Nanobody substitutions against a DUF7673 domain-containing protein

The nanobody covers a mostly helical surface of its target, a DUF7673 domain-containing protein. A helix near the end of the target chain presents two glutamates, a glutamine, a serine and a tryptophan, and an earlier helix adds a histidine. All structures and outcomes here are computed rather than measured, with each effect drawn from a comparison of predicted interfaces.

Target sequence: MTDKTAMLPESFLFLLEQEEKRRQLREDAGLPALTILIDAAHSGGGQARHIRRFLLGLYNASHWPFELNRLRALDAELQQAALQVLALDWNGREVHTYVPGGDELFQSWWEWEASA

Starting nanobody: EVQLVESGGGLVQAGGSLRLSCAASGFTSDFRVMYWYRQAPGKQRVVVASITSDGLTLYSNSVKGRFTISRDNAKNTVYLQMNSLKPEDTAVYYCARREGSGDPGPLHWGQGTQVTVSS

Folding the sequences together gives this model.
């Protein structure tokens, strides 16, 4: 008797292939976008704090709830970068882990925002 | 046996400058984000500057433009150059860092160095 639990339909294998393509597309767009946001998080001005709060909201939403309308205050290229990083977050890997030293970086933003 | 040792504090007239140093030793992880905090008399301790291992900096609005944080990774030392000092900068200055990765854990603190700015 064949083991029926080992038989996967070809339509299921195609779906797995499509999910891997989506994950790769999110990384291709999201990683450069994350770099843009990190640099902007350390610039002067009011946009930097909105960006830190957005990224902390992905990092720990329970502690750092984020009001989505804050994104209206960003320049257009930063708005687009925020969308690409949000999509990157859907890959199931925490955003800070894509960046060397990312845990250190996010912890520094946490300290600054907790002190405000 | 982890240690953070601040130095360089003192008495200075308003408009003057001081350079604080913080030497770190005994930590088992790589040189991490370093912070300068200050605690004025009767006030709570507040962060004034931070620097990441790759040199990204943040400053409080009260010191931005007057203070400069820098680091020498070879010496495990962080510095705070304080220019255009004001009487309201009078405080005990502490350096701090976290020891591990993950969610924020407790900061390790130095003993502090007194900065007094006279009018």
């Amino acid at each position: 008797m064949t083991d029926k639990t080992a038989m996967l339909p070809e339509s299921f294998l195609f779906l797995l292939e499509q999910e891997e393509k989506r994950r790769q597309l999110r990384e291709d767009a999201g990683l450069p976008a994350l770099t843009i946001l990190i640099d902007a998080a350390h610039s002067g001005g009011g946009q930097a704090r909105h960006i830190r709060r957005f990224l902390l909201g992905l990092y720990n939403a329970s502690h750092w709830p984020f009001e989505l309308n804050r994104l209206r205050a960003l320049d257009a290229e930063l708005q687009q970068a925020a969308l690409q990083v949000l999509a990157l977050d859907w890959n199931g890997r925490e955003v800070h882990t894509y960046v060397p030293g990312g845990d250190e970086l996010f912890q520094s933003w946490w300290e600054w925002e907790a002190s405000a | 046996e982890v240690q953070l040792v601040e130095s360089g504090g003192g008495l200075v007239q308003a408009g003057g400058s001081l350079r604080l140093s913080c030497a770190a030793s005994g930590f088992t992880s790589d040189f991490r984000v370093m912070y300068w905090y200050r605690q004025a008399p009767g006030k709570q301790r507040v962060v004034v500057a931070s620097i990441t291992s790759d040199g990204l900096t943040l400053y409080s609005n009260s010191v931005k433009g007057r203070f400069t944080i820098s680091r020498d990774n070879a010496k495990n030392t962080v510095y705070l150059q304080m220019n255009s000092l004001k009487p309201e900068d009078t405080a005990v200055y502490y350096c701090a860092r976290r020891e591990g990765s993950g969610d924020p854990g407790p900061l390790h603190w130095g003993q502090g160095t007194q900065v007094t700015v006279s009018s």

Numbering runs sequentially along each chain, not by an antibody scheme. In the starting complex, the binder's first loop, CDR1, lies against target E104, S108 and E111, CDR2 meets target H42 and W112, and CDR3 reaches target Q107 and E111. The binder's framework also takes part: Y37 hydrogen-bonds to target E111, while V47 and S60 rest against target W112.

Mutant 1. The binder changes from T to N at position 57 in CDR2 and from D to W at position 103 in CDR3. T57 makes a backbone hydrogen bond to target H42, while binder D103 has no stable contact. Predicted affinity is far lower than for the starting design. The mutant has no reliable placement on the target, so new contacts cannot be read, and either substitution could be responsible.

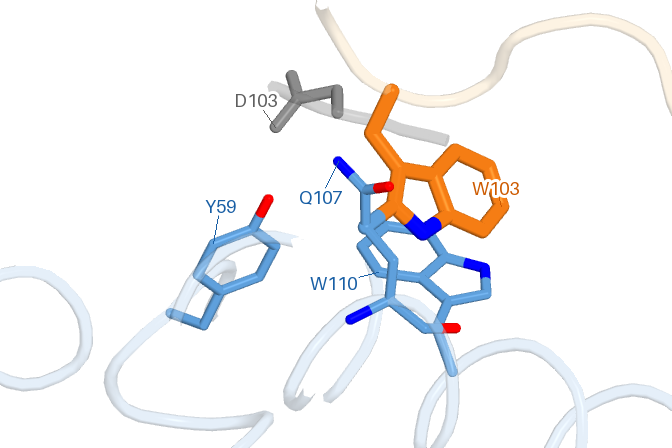
D to W at binder position 103, with the old side chain in gray, the new one in orange, and target Y59, Q107 and W110 in blue. In every panel, a dashed line is a polar contact in that particular model; some don't hold up in repeat predictions, and the text doesn't count them.

Mutant 2. This one pairs V to Q at position 33 in CDR1 with T to Q at position 57. V33 sits against target E104 and S108 and bonds to E104 through its backbone, as T57 does to target H42. The pair is predicted to destabilize the complex severely, and no dependable binding mode emerges. Long, polar glutamines may be poor replacements for compact, beta-branched residues, though their effects cannot be separated.

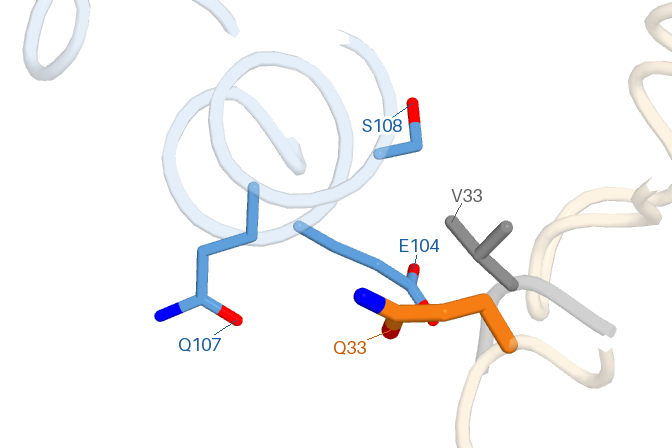
V to Q at binder position 33, with target E104, Q107 and S108.

Mutant 3. The substitutions are V to L at position 33 and L to D at position 58. V33 lies on target E104 and S108, and L58 in CDR2 contacts target H42 and W112. In silico, the mutant underperforms the starting design by a wide margin. Its placement is uncertain. Burying a carboxylate beside a tryptophan is plausibly costly, but the larger residue at 33 could also contribute.

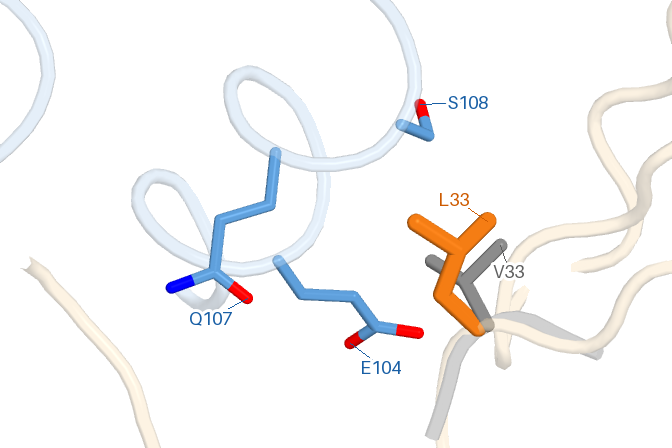
V to L at binder position 33, overlaid on the earlier pose beside target E104, Q107 and S108.

Mutant 4. A single substitution, L to W at position 58, replaces the leucine lying against target H42 and W112. It is expected to reduce affinity sharply. No convincing complex forms in the prediction. Since tryptophan is also hydrophobic, the likely problem is shape: its rigid double ring may not fit where leucine does.

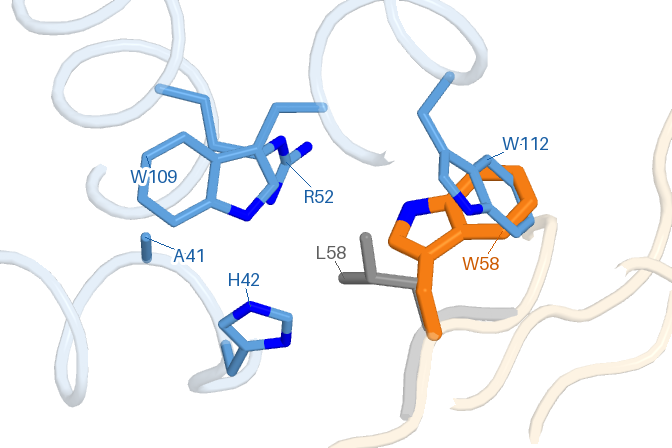
L to W at binder position 58, overlaid on the earlier pose among target A41, H42, R52, W109 and W112.

Mutant 5. Here L to T at position 56 accompanies D to W at position 103. L56 in CDR2 leans on target H42, and binder D103 has no regular partner. Predicted affinity falls far below that of the starting design, and the new contacts are unresolved. Threonine may cover the histidine less well than leucine, although the tryptophan could equally account for the loss.

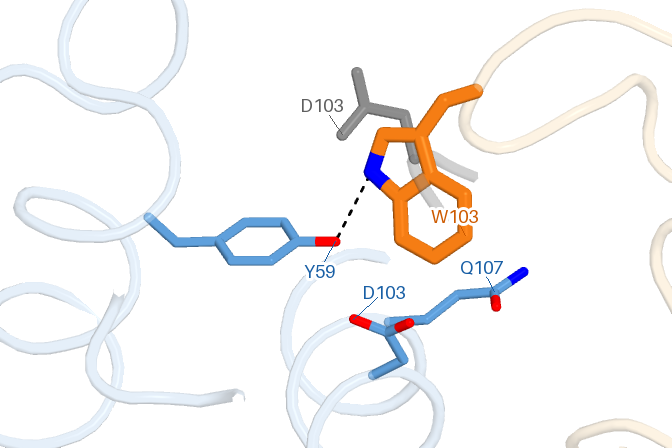
D to W at binder position 103, with the target's Y59, D103 and Q107.

Mutant 6. The binder takes Y to V at position 35 and S to H at position 101. Y35 in CDR1 covers target S108 and E111, whereas S101 in CDR3 makes no lasting contact. The prediction is a much less stable complex, with no well-defined pose. Valine probably cannot fill the space the tyrosine ring occupies against the helix, but this pair alone does not isolate that effect.

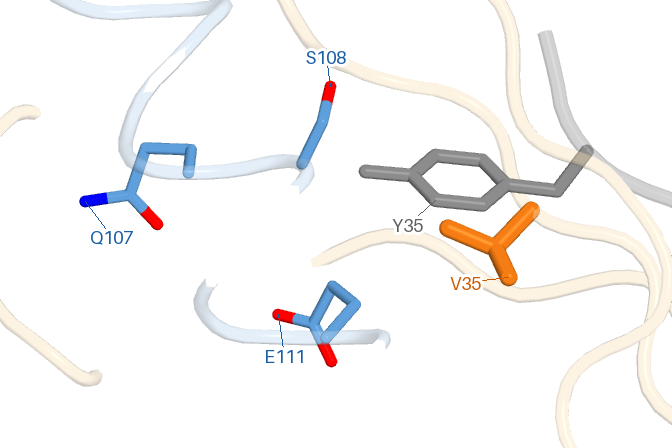
Y to V at binder position 35, with target Q107, S108 and E111.

Mutant 7. S to H at position 101 now comes alone, at a serine with no consistent target partner. Predicted affinity is essentially unchanged, and the starting sequence remains the best design so far. The histidine finds no steady contact either, which probably explains the tolerance. That points to the loss of binder Y35 as the main problem in mutant 6.

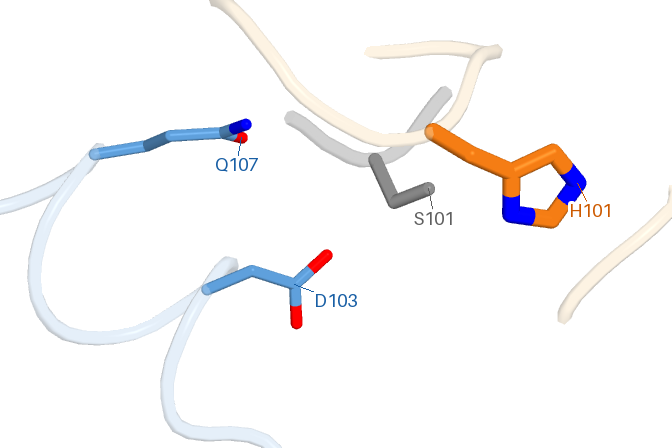
S to H at binder position 101, with target D103 and Q107.

Mutant 8. Next come S to R at position 50 in CDR2 and L to H at position 107 in CDR3. S50 nestles against target W112 and hydrogen-bonds to it, while binder L107 only grazes target E111. This mutant greatly underperforms in silico and cannot be placed with confidence. Arginine may be too long for the space beside the tryptophan, though a cost from the histidine cannot be excluded.

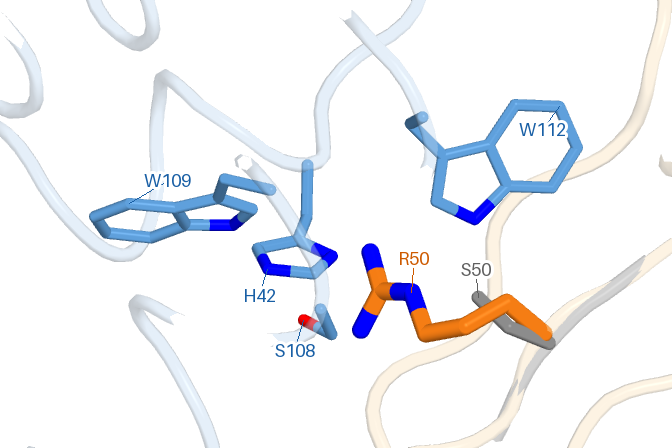
S to R at binder position 50, overlaid on the earlier pose near target H42, S108, W109 and W112.

Mutant 9. Aromatic rings enter through V to F at position 33 and L to F at position 56. The valine contacts target E104 and S108, and the leucine contacts target H42. Together they are expected to reduce affinity greatly. No trustworthy pose results. Either ring might crowd a site that accommodates a smaller aliphatic side chain.

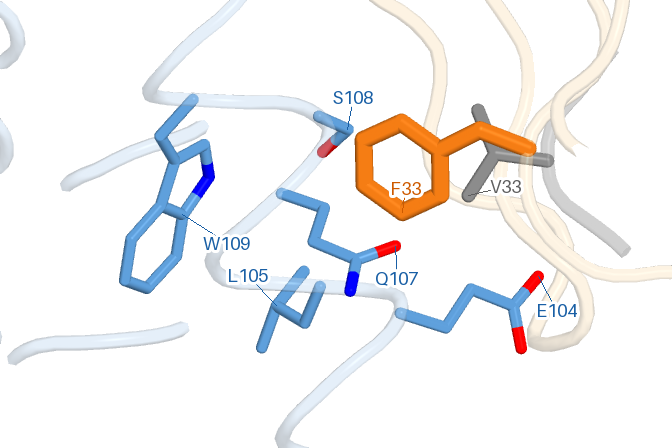
V to F at binder position 33, overlaid on the earlier pose with target E104, L105, Q107, S108 and W109.

Mutant 10. T to L at position 57 changes the residue whose backbone bonds to target H42. This substitution alone is predicted to destabilize the complex strongly, leaving the binding mode uncertain. The contacts do not explain why, since leucine has the same backbone groups. Threonine's beta branch or hydroxyl may support the local conformation, which would also fit the asparagine and glutamine in mutants 1 and 2.

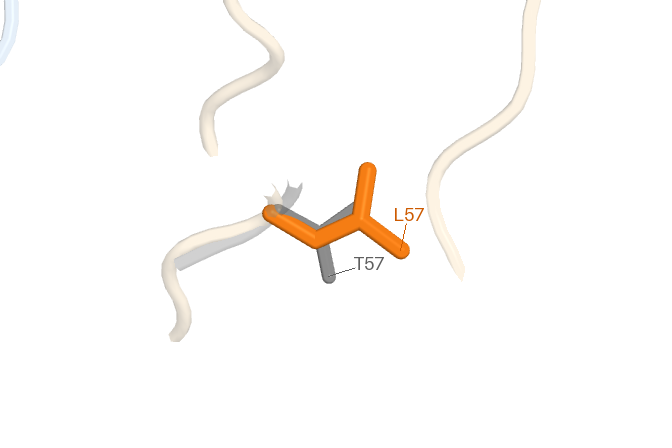
T to L at binder position 57, overlaid on the earlier pose, with no target residue near enough to draw.

Mutant 11. D to M at position 103 replaces a CDR3 aspartate that has no persistent contact with the target. Predicted affinity is lower than for the starting design. The methionine only brushes target W110, perhaps too lightly to offset placing a flexible, hydrophobic side chain at a site that seems to suit a short polar one.

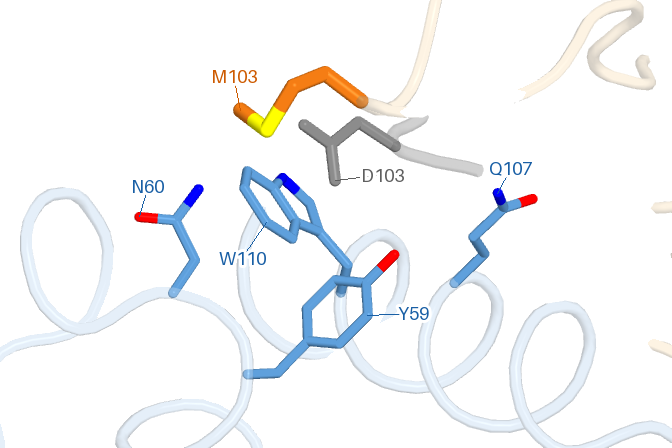
D to M at binder position 103, with target Y59, N60, Q107 and W110.

Mutant 12. Neighbors in CDR2 change together, L to N at position 58 and Y to I at position 59. L58 rests on target H42 and W112, and binder Y59 has only a glancing contact with W112. The mutant underperforms badly in silico, with no settled pose. Losing leucine's nonpolar fit would be consistent with mutants 3 and 4, but the change at 59 is not tested separately.

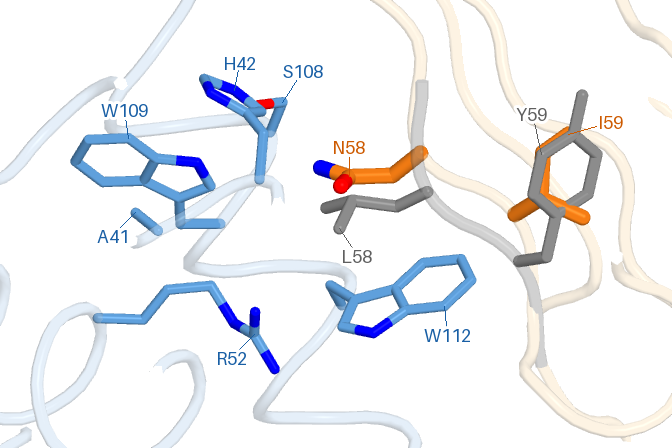
L to N at binder position 58 and Y to I at 59, with target A41, H42, R52, S108, W109 and W112.

Mutant 13. V to F at position 33 appears by itself, replacing the valine against target E104 and S108. Predicted affinity is much lower, and the interface cannot be modelled reliably. This substitution could therefore account for mutant 9 without the change at 56. Along with the glutamine and leucine mutants, it suggests little room here for anything larger than valine.

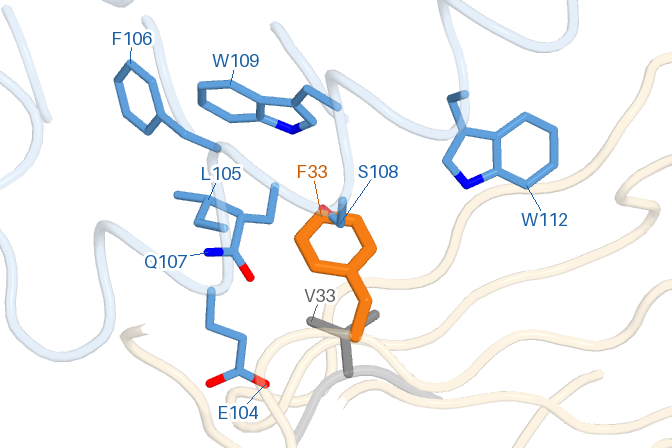
V to F at binder position 33, overlaid on the earlier pose with target E104 through W109 and W112.

Mutant 14. R to G at position 32 is combined with S to Y at position 101. R32 in CDR1 lies against target E104, and S101 has no stable partner. The combination is expected to reduce affinity, and its pose is uncertain. Glycine removes both packing and a positive charge near the glutamate, a plausible cause, although tolerance of histidine at 101 does not guarantee tolerance of tyrosine.

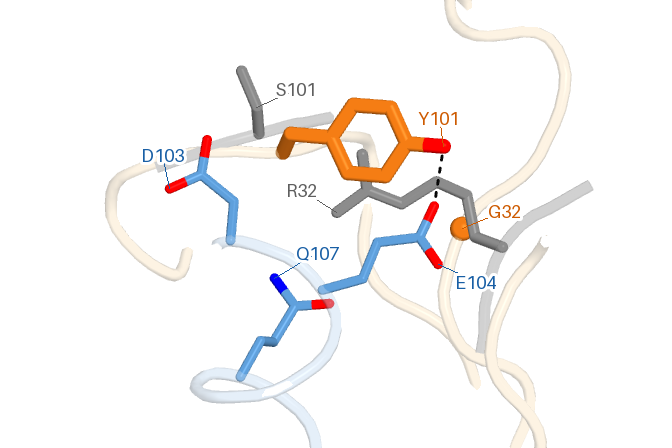
R to G at binder position 32 and S to Y at 101, with target D103, E104 and Q107.

Mutant 15. Both substitutions fall in CDR3: R to P at position 98 and G to I at position 100. R98 forms a salt bridge with target E111, while G100 has no steady contact. The mutant outperforms the starting design in silico and becomes the best design so far, so both are carried forward. The salt bridge is gone, P98 sits against target Q107, and I100 has no consistent partner. Adding proline and removing glycine both restrict a backbone, so the pair may hold the loop in a shape that suits Q107, but neither can be credited alone.

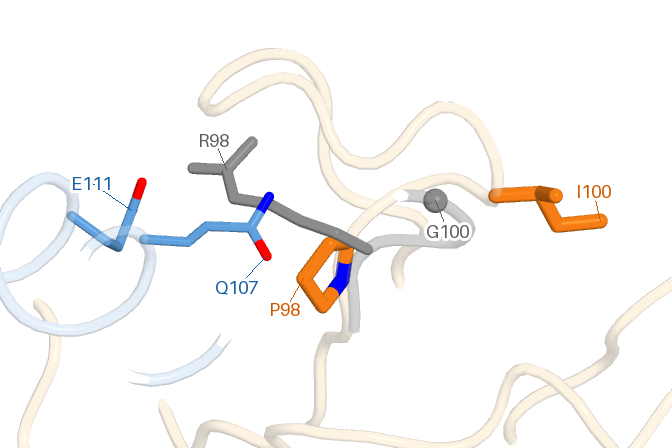
R to P at binder position 98 and G to I at 100, with target Q107 and E111.

Mutant 16. On this new background comes D to T at position 103, where the binder's aspartate now makes a backbone hydrogen bond to target Q107. The substitution is predicted to stabilize the complex further and joins the best design so far. T103 keeps the same bond, so its contacts do not explain the gain. One possibility is that threonine removes a negative charge near an acidic stretch of the target while staying small and polar, unlike the methionine and tryptophan tried on the earlier background.

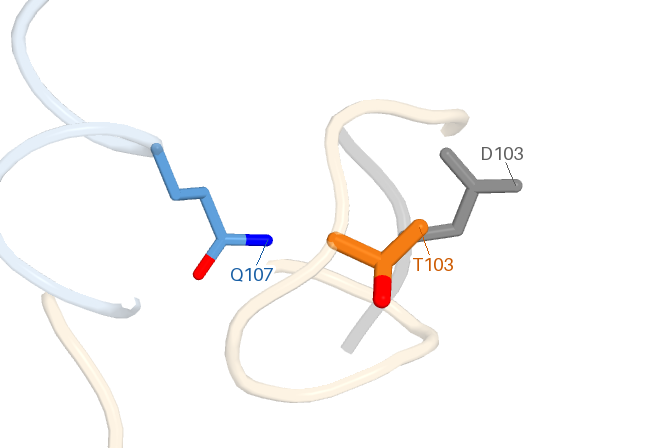
D to T at binder position 103, with target Q107.

Mutant 17. S to F at position 50 replaces the serine that touches and hydrogen-bonds to target W112. Relative to the best design so far, predicted affinity is far lower. The binder has no reliable placement. Phenylalanine removes the hydroxyl and adds bulk, as arginine does in mutant 8, so this site probably needs a small hydrogen-bonding residue.

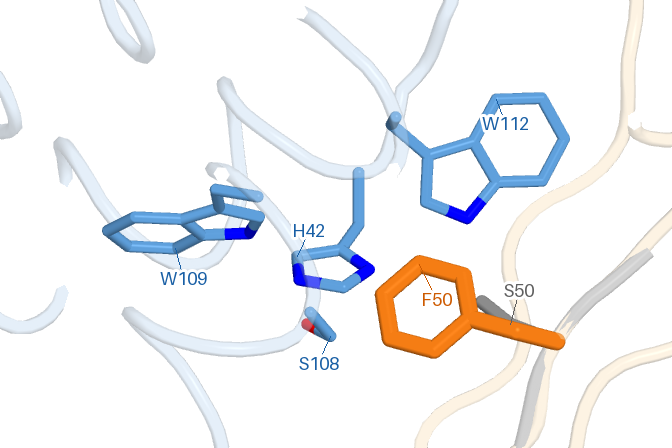
S to F at binder position 50, overlaid on the earlier pose with target H42, S108, W109 and W112.

The best design overall is mutant 16, carrying R to P at position 98, G to I at position 100 and D to T at position 103. It far outperforms the starting nanobody in silico, although confidence in its predicted interface is only moderate.

Final sequence: EVQLVESGGGLVQAGGSLRLSCAASGFTSDFRVMYWYRQAPGKQRVVVASITSDGLTLYSNSVKGRFTISRDNAKNTVYLQMNSLKPEDTAVYYCARPEISGTPGPLHWGQGTQVTVSS

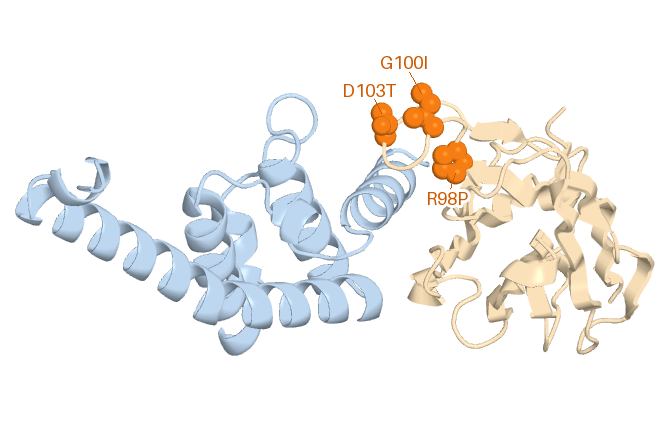
The final complex, with the target in pale blue, the binder in pale orange and the side chains that differ from the start as orange spheres.

For this target, the predictions favor a close fit around H42 and W112. On the binder, that means a small hydrogen-bonding serine at 50, threonine at 57 and leucine at 58. Leucine at 56 also covers the histidine, though it is changed only in pairs. The framework extends this patch, with V47 against target W112 and S115, S60 against target W112, and K64 bonding to the backbone of target S43.

Along the acidic helix, the favored binder keeps a compact valine at 33, which meets target E104 together with binder T52 and S53. Its tyrosines at 35 and 37 give target E111 packing and a hydrogen bond, while a salt bridge to that glutamate appears dispensable when CDR3 is altered. In that loop, conformation seems to matter most: P98 rests on target Q107, the backbones of I100, G102 and T103 all bond to the same glutamine, and P104 lies against target W110.

The predictions argue against bulky residues at binder positions 33, 50 and 58, against replacing T57, and against a long hydrophobic side chain at 103. Less directly, they disfavor polar residues at 58 and a small one at 35. They favor preserving the CDR1 and CDR2 contacts, with a restrained CDR3 that carries a small, neutral, polar residue at 103 and offers its backbone to target Q107.